The target is a MaoC-like domain-containing protein. The site on it comprised an exposed β-strand, the loop and short helix leading into that strand, and a neighbouring helix. The starting binder, an 82-residue minibinder, met this surface mainly with its fourth strand and third helix.

Target sequence: MEPESFEFYWEDFPVGQLRPMGRHRFTQEEIIAFAQQYDRQRYHLDPERAAQTLFGGLIASGWHTCAIAMRGMCEAYLSRAACLGSPGLESLKWLKPVRPGDEIEFRAKVLEARVSERRPEVGLTKFLWDGVNGAGEPVLTMEGWQMFSRRSADSGGRTT

Starting binder: MTNKEILEKLKKMTAEEAVEFAKENLKGATVDRDVKTQGIKAVKVSFKVQGAPVELFIPEGEEGVKSFLRNLKSVFDFYDRQ

Backbone model:
């Protein structure tokens, strides 16, 4: 069996890189469908009941916006990268409501990068993933590390 | 020039040629030649694709243009699929 090969490795995500992860228009139907499965709050499920809340109308679950960002990551780079997983998010913020008809632009920026001290064949990359609405206002920010294999064989030494 | 044509031309270029080509052919492109990333000298290329800001790097060395091309192709393909 041939060794697995990927399009992207740790060296392909230099600090300062900014790339799009796509635009997504949230529809009422998808907002309700996501909420039915994952976040059954009245202001995510029922426009009339949502109108009676401080939100003043139906809004998407914050977790729905995270799911769309994750899909964008996969489509933009992650599914073609030698990804070894993530220890999690250092920050997650839902900054503004997302409503039916809103189009959100998602982006990834590389904030930091380092080689793992314990596993020199592994690199870590810290990203800011965000989403902005049509007015240019942030609605979502996520910060976290993703781990990737390194491309260079001589940077990590040999496994014994 | 189409995204496909841009990518095909870049495949045949040196790093210096790629920097100048990107300046002339990527929308709104600016370059910053005085940067380092992960301890390696690089040229930062800032531009837009369909109004979205993009910042990619051409690191010094033979692999630098290949890395830039992989990332640029990924950005172009993403929008071509839409």
């Amino acid at each position: 069996m041939e060794p697995e090969s990927f399009e992207f490795y740790w060296e392909d995500f230099p600090v300062g890189q900014l790339r799009p992860m796509g635009r997504h228009r949230f529809t009422q139907e998808e907002i309700i469908a996501f909420a039915q499965q994952y976040d059954r709050q009245r202001y995510h499920l029922d426009p009339e009941r949502a109108a009676q809340t401080l939100f003043g109308g139906l809004i998407a679950s914050g977790w729905h916006t995270c799911a769309i960002a994750m899909r964008g990551m996969c489509e933009a780079y992650l599914s073609r990268a030698a990804c070894l997983g993530s220890p999690g998010l250092e920050s997650l913020k839902w900054l503004k409501p997302v409503r039916p008809g809103d189009e959100i632009e998602f982006r990834a920026k590389v904030l930091e990068a380092r080689v793992s001290e314990r596993r020199p064949e592994v690199g870590l990359t810290k990203f800011l993933w965000d989403g902005v609405n049509g007015a240019g206002e942030p609605v979502l920010t996520m910060e976290g590390w993703q781990m990737f294999s390194r491309r260079s064989a001589d940077s990590g030494g040999r496994t014994t | 020039m189409t995204n496909k044509e841009i990518l095909e031309k870049l495949k045949k270029m040196t790093a210096e040629e790629a920097v100048e080509f990107a300046k002339e052919n990527l929308k709104g492109a600016t370059v910053d030649r005085d940067v380092k990333t992960q301890g390696i000298k690089a040229v930062k290329v800032s531009f837009k694709v369909q109004g979205a800001p993009v910042e990619l790097f051409i690191p010094e060395g033979e692999e630098g243009v290949k890395s830039f091309l992989r990332n640029l192709k990924s950005v172009f393909d993403f929008y071509d699929r839409q």

All structures and effects on binding described here were a model's predictions, presumably reasonable but never measured. Each step made one change to the parent, meaning the best design up to that point.

## Step 1: Arg70→Asp

With Arg70→Asp, the predicted association of the binder with the target deteriorated sharply. In the binder's third helix, Arg70 had formed a salt bridge with target Asp12 and rested against target Glu7 and Phe8, despite lying near target Arg151. The variant could not be placed reliably, plausibly because aspartate brought a negative charge up to two acidic residues. The change was dropped.

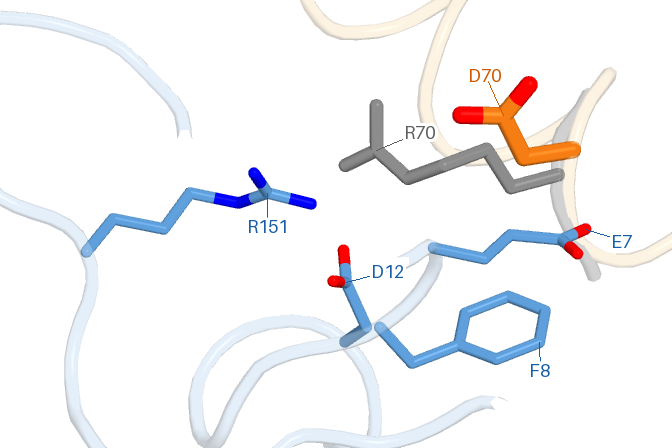
Arg70→Asp, with the old side chain in gray, the new one in orange, and target Glu7, Phe8, Asp12 and Arg151 in blue. The close-ups each come from a single predicted structure, whose polar contacts are dashed; the text counts only contacts that most of the models share.

## Step 2: Gln38→Asn

Modelled binding of the target improved after Gln38→Asn. The binder's loop glutamine had lain against target Pro14 and Ala113. Asparagine, one methylene shorter, kept the Pro14 contact and hydrogen-bonded to the backbone of target Val15, suggesting that its amide was better placed to meet the main chain. This variant became the parent.

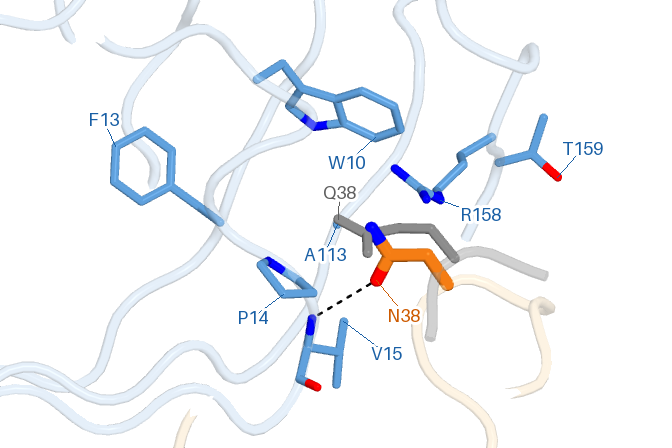
Gln38→Asn among target residues including Pro14, Val15 and Ala113.

## Step 3: Thr37→Met

Per the model, Thr37→Met probably left recognition of the target intact. In the binder's second strand, methionine still touched target Pro14 but lacked threonine's hydrogen bond to the backbone of target Val15. Binder Asn38 also let go of Val15 and bonded to the backbone of target Glu11, which may have compensated. The parent was retained.

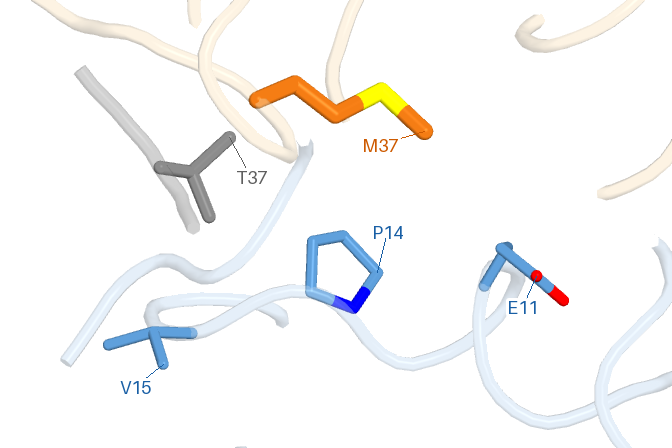
Thr37→Met beside target Glu11, Pro14 and Val15.

## Step 4: Arg81→His

The Arg81→His variant was predicted to bind about as well as the parent. Near the end of the binder's third helix, arginine had hydrogen-bonded to the backbone of target Glu75 while sitting close to target Arg80. Histidine made no lasting contact, so relief of charge repulsion may have offset the lost bond. Arginine stayed.

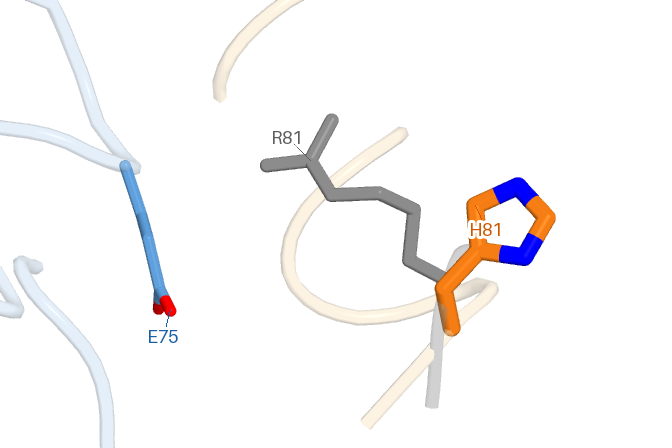
Arg81→His shown with target Glu75.

## Step 5: Gln50→Asp

The Gln50→Asp variant showed essentially unchanged binding in the model. This binder loop residue hydrogen-bonded to target Arg23 through its backbone, and aspartate kept that bond while adding a salt bridge to the same arginine. Binder Ala52 also settled against target Pro20. Surface ion pairs often gain little over contact with water, which may apply here. The change was not kept.

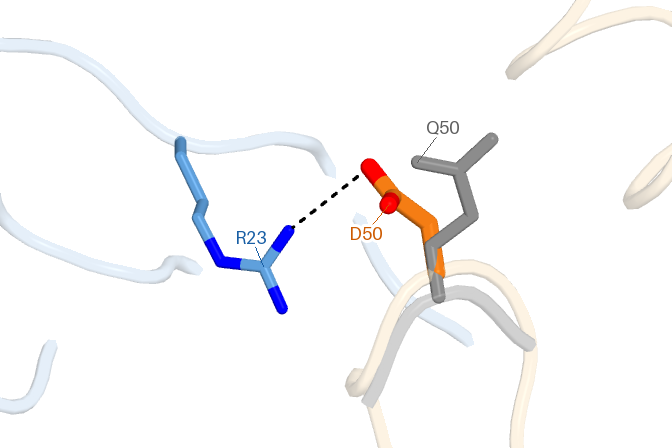
Gln50→Asp next to target Arg23.

## Step 6: Asn71→Gln

With Asn71→Gln, the modelled association with the target seemed to improve. From the binder's third helix, asparagine had hydrogen-bonded to target Gln17, Arg19 and the backbone of Asp12. Glutamine kept only the Gln17 bond but reached target Pro14.

Elsewhere, binder Lys73 gained a salt bridge with target Glu7, binder Asp77 came near that same acid, and binder Arg81 leaned on target Arg80. The longer side chain may have seated the helix better despite giving up polar contacts. This variant became the parent, with Asn38 carried along.

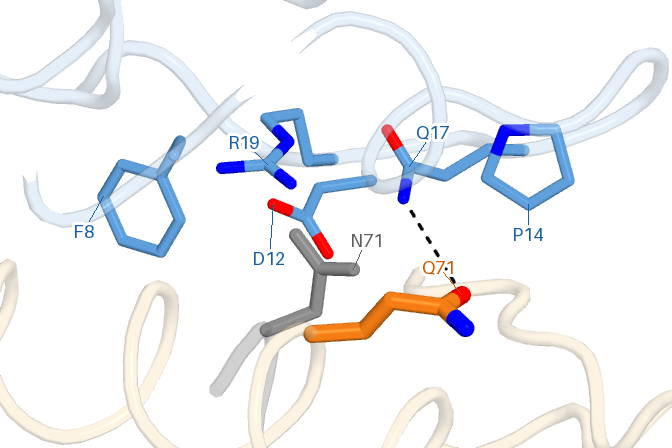
Asn71→Gln amid target Phe8, Asp12, Pro14, Gln17 and Arg19.

## Step 7: Thr14→Asp

Predicted binding after Thr14→Asp remained comparable. Neither residue made steady contact with the target from this binder loop, so the added charge presumably had little to act on. The parent stood.

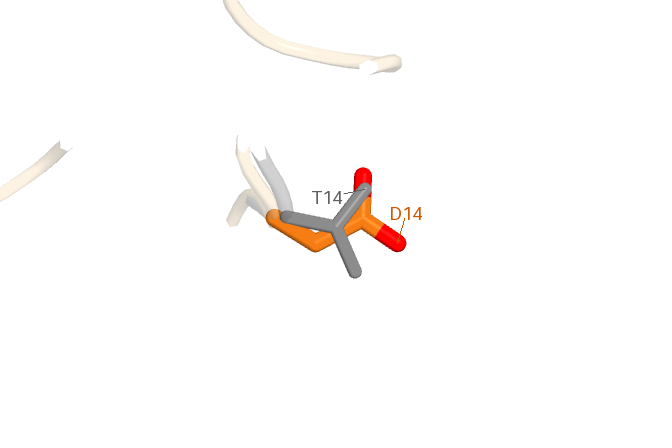
Thr14→Asp, with no target residue near enough to be drawn.

## Step 8: Pro53→Glu

Per the model, Pro53→Glu probably preserved recognition of the target. Proline in the binder's fourth strand had rested on target Leu18, whereas glutamate only grazed target Leu18, Pro20 and Glu105. The proline's packing therefore seemed dispensable, but the change offered no gain and was set aside.

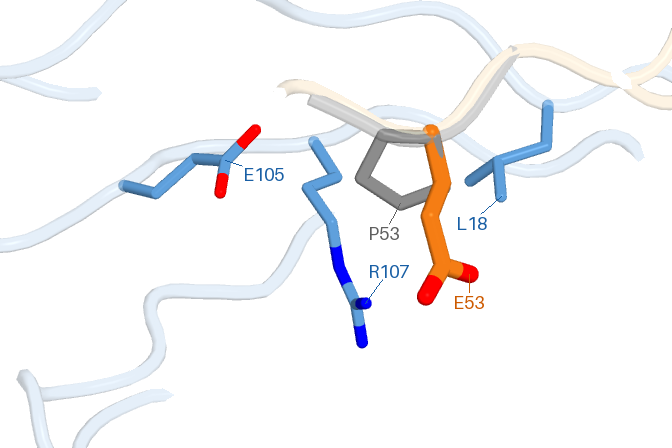
Pro53→Glu facing target Leu18, Glu105 and Arg107.

## Step 9: Phe57→Thr

The Phe57→Thr variant was expected to bind far less avidly than the parent. The ring on the binder's fourth strand had covered target Pro14, Gly16 and Gln17, and threonine reached only Pro14. Binder Asn38, Leu56 and Lys73 also lost their links to target Val15, Gln17 and Glu7, respectively. Glycine leaves the main chain open to a broad, flat side chain, and threonine was probably too small to cover it and steady the neighbouring contacts. Phenylalanine was retained.

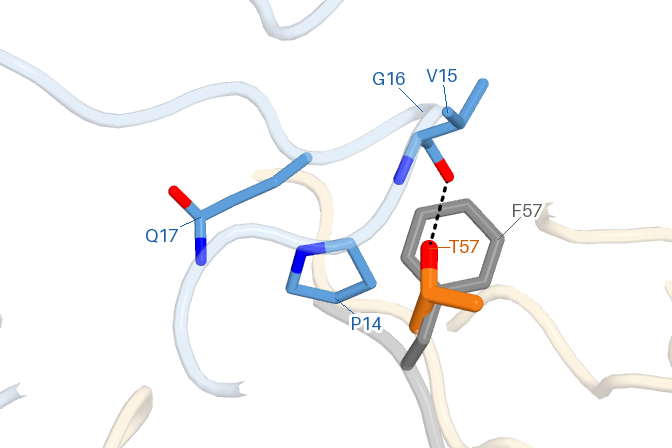
Phe57→Thr over target Pro14, Val15, Gly16 and Gln17.

## Step 10: Arg70→Lys

The Arg70→Lys variant showed about the same computed binding. Lysine touched target Asp12 without arginine's salt bridge and remained near target Arg151. Binder Phe78 gained contact with target Pro20, while binder Lys73 lost its bridge to target Glu7. Taken with the aspartate result, this suggested that a long, positive side chain mattered more than that particular ion pair. Arginine stayed.

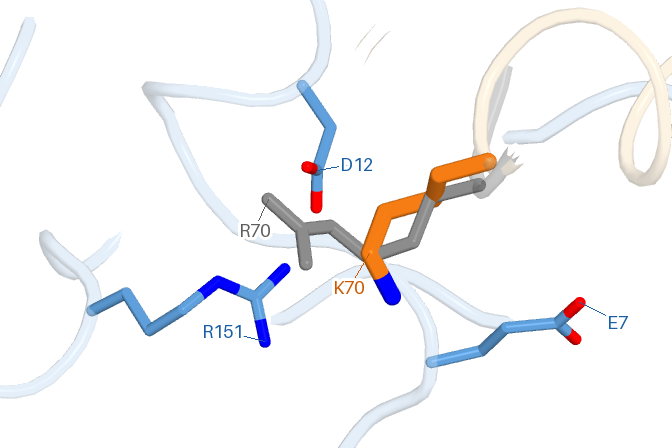
Arg70→Lys near target Glu7, Asp12 and Arg151.

## Step 11: Ala52→Asn

With Ala52→Asn, the predicted association seemed to deteriorate. Alanine in the binder's fourth strand had sat against target Pro20. Asparagine instead hydrogen-bonded to target Arg23, and the backbone of binder Gln50 lost its own bond to that arginine. The new bond apparently just displaced an existing one, at the price of a nonpolar contact. The change was dropped.

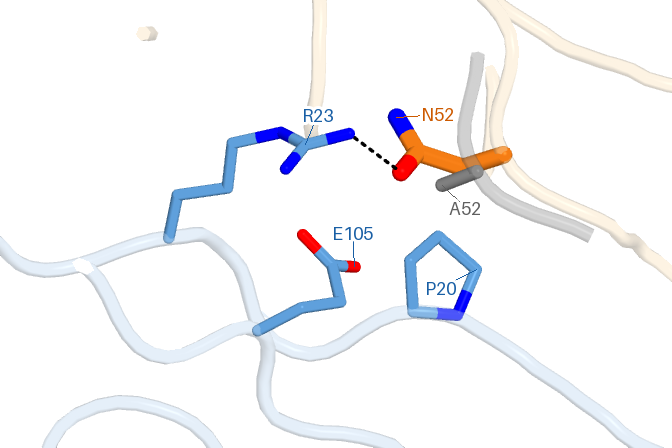
Ala52→Asn with target Pro20, Arg23 and Glu105.

## Step 12: Thr37→Ile

Modelled binding after Thr37→Ile deteriorated greatly. Isoleucine still touched target Pro14, but neither it nor binder Asn38 bonded to the backbone of target Val15. Methionine had lost the same bonds harmlessly, so their loss alone did not explain the result. Perhaps the stiffer isoleucine fitted poorly where methionine could bend aside and let Asn38 find another partner. Threonine was retained.

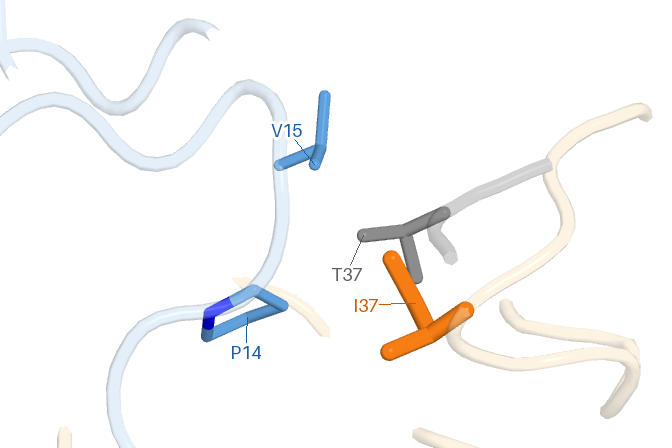
Thr37→Ile beside target Pro14 and Val15.

## Step 13: Glu55→Asp

Per the model, Glu55→Asp probably left recognition intact. Both residues touched target Leu18 and joined the binder's fourth strand to it through a hydrogen bond between backbones. Such pairing does not directly involve the side chain, which likely explained the tolerance. The parent was unchanged.

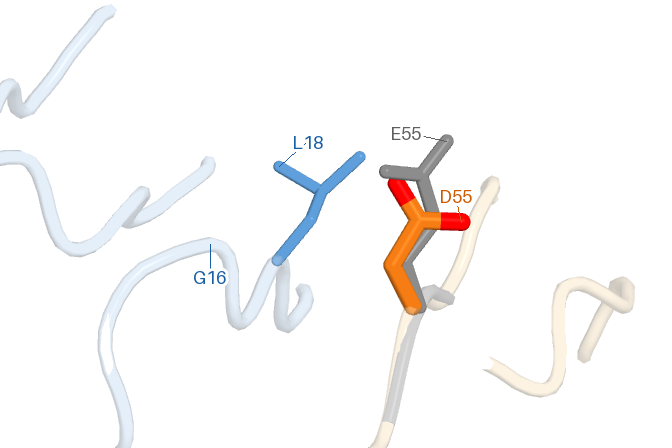
Glu55→Asp alongside target Gly16 and Leu18.

## Step 14: Ile58→Lys

The Ile58→Lys variant was predicted to bind more avidly than the parent. Neither side chain at this position in the binder's fourth strand made steady contact with the target, so any effect appeared indirect. Binder Asn38 moved its hydrogen bond from the backbone of target Val15 to that of Ala113, and binder Glu63 gained a salt bridge with target Arg151 while approaching the like-charged target Asp12.

Binder Leu56 and Lys73 lost their holds on target Gln17 and Glu7, respectively. The binder may have shifted slightly, although the contacts did not establish the cause of the gain. This variant became the parent, retaining Asn38 and Gln71.

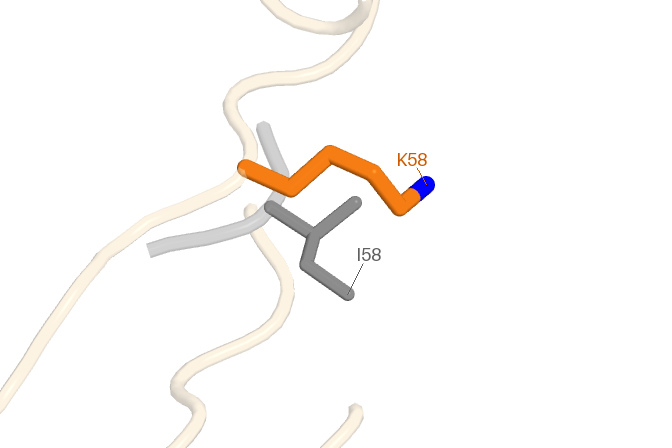
Ile58→Lys, with no target residue near enough to be drawn.

## Step 15: Pro53→Val

The Pro53→Val variant showed comparable predicted binding. Valine, a good strand former, lay against target Leu18 as proline had. Together with the glutamate variant, this marked the position as permissive. The change was not carried forward.

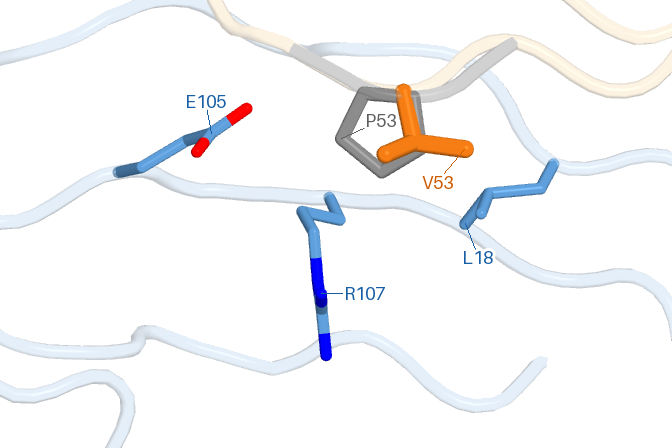
Pro53→Val facing target Leu18, Glu105 and Arg107.

## Step 16: Glu55→Val

With Glu55→Val, the computed association seemed to hold. Valine preserved both the backbone pairing and the packing with target Leu18, while binder Asn38 switched back from target Ala113 to Val15. Binder position 55 apparently needed no charge. The parent stood.

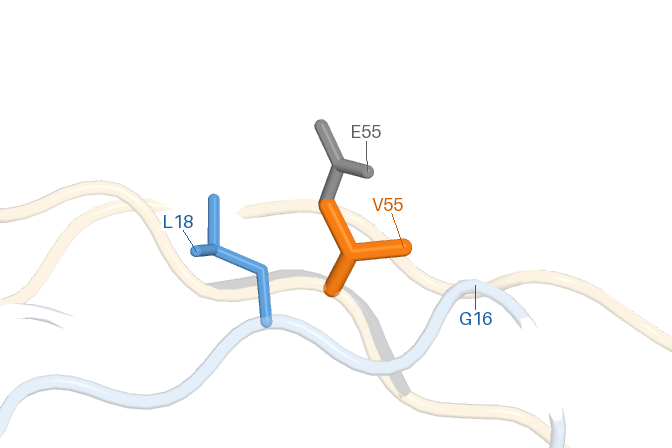
Glu55→Val alongside target Gly16 and Leu18.

## Step 17: Ser67→Arg

Predicted binding after Ser67→Arg deteriorated. Serine in the binder's third helix had hydrogen-bonded to target Asp12 and the backbone of Glu11, whereas arginine merely lay against Glu11. Binder Glu63 parted from target Arg151 and Asp12, and binder Asn38 returned from target Ala113 to Val15. Although a positive charge might seem suited to this acidic patch, arginine was probably too bulky to replace a closely bonded hydroxyl. Serine stayed.

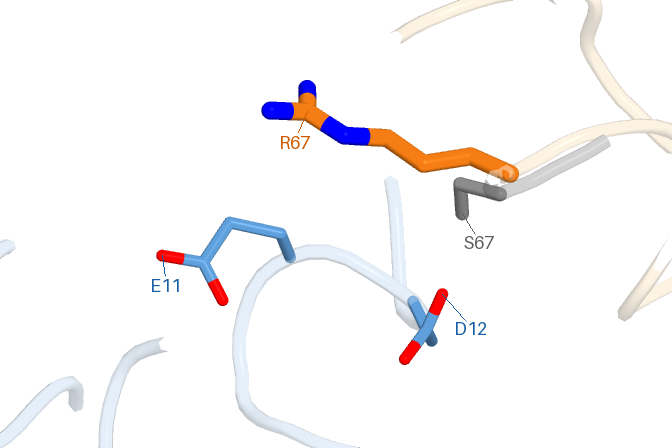
Ser67→Arg next to target Glu11 and Asp12.

## Step 18: Leu56→Glu

Per the model, Leu56→Glu probably impaired recognition severely. Leucine in the binder's fourth strand had only brushed target Gln17 and Leu18, yet the variant had no dependable placement on the target. Such light contact did not account for the loss. Side chains alternate faces along a strand, so leucine may have supported the binder's own core, where a charge would be costly. The change was dropped.

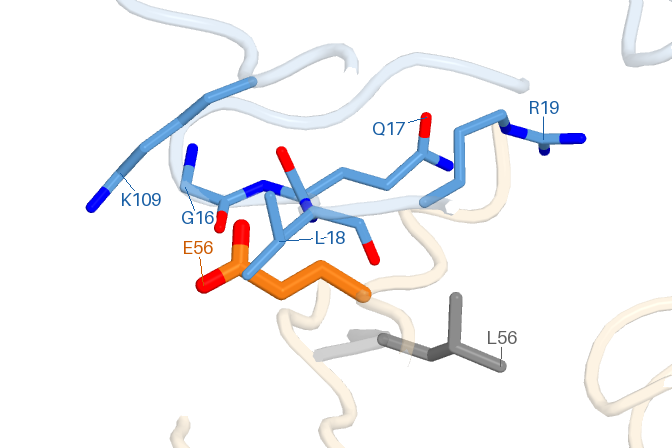
Leu56→Glu laid onto the parent's pose, with target Gly16, Gln17, Leu18, Arg19 and Lys109.

## The final design

The best design came from step 14 and carried Gln38→Asn, Asn71→Gln and Ile58→Lys. It was predicted to bind far better than the starting binder, and its interface was modelled with confidence.

Final binder: MTNKEILEKLKKMTAEEAVEFAKENLKGATVDRDVKTNGIKAVKVSFKVQGAPVELFKPEGEEGVKSFLRQLKSVFDFYDRQ

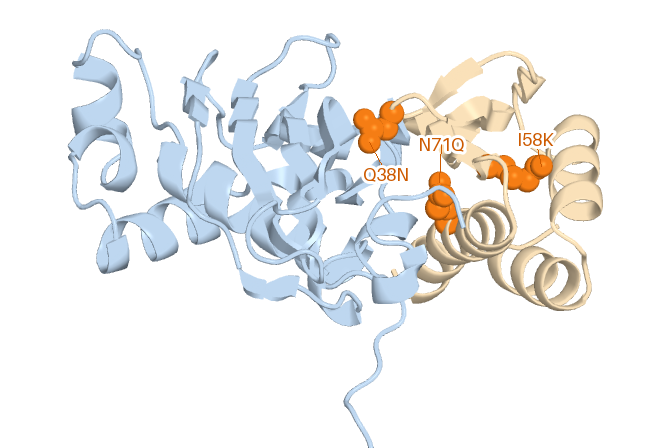
The whole final complex, with the target in pale blue, the binder in pale orange, and the changed side chains Asn38, Gln71 and Lys58 as orange spheres.

## What this target wants from a binder

The predictions favored a binder strand paired with the backbone of target Leu18, together with close packing around target Pro14. There they preferred a broad aromatic side chain at binder position 57, asparagine at 38 and glutamine at 71. Threonine or methionine served at binder position 37.

Facing target Glu11 and Asp12, they favored a small hydrogen-bonding residue at binder position 67 and a long, positive one at 70. They also favored alanine at binder position 52, leucine at 56 and lysine at 58, the last two probably acting indirectly. Binder Val54, Ser74, Phe78 and Tyr79 contacted the target in both the starting and final designs but were never varied. Binder positions 50, 53, 55 and 81 tolerated the changes tried.

In the binder, the predictions argued against acids at 56 or 70, a small residue at 57 and isoleucine at 37. They also disfavored larger polar residues at 52 or 67, where new contacts came at the expense of existing ones.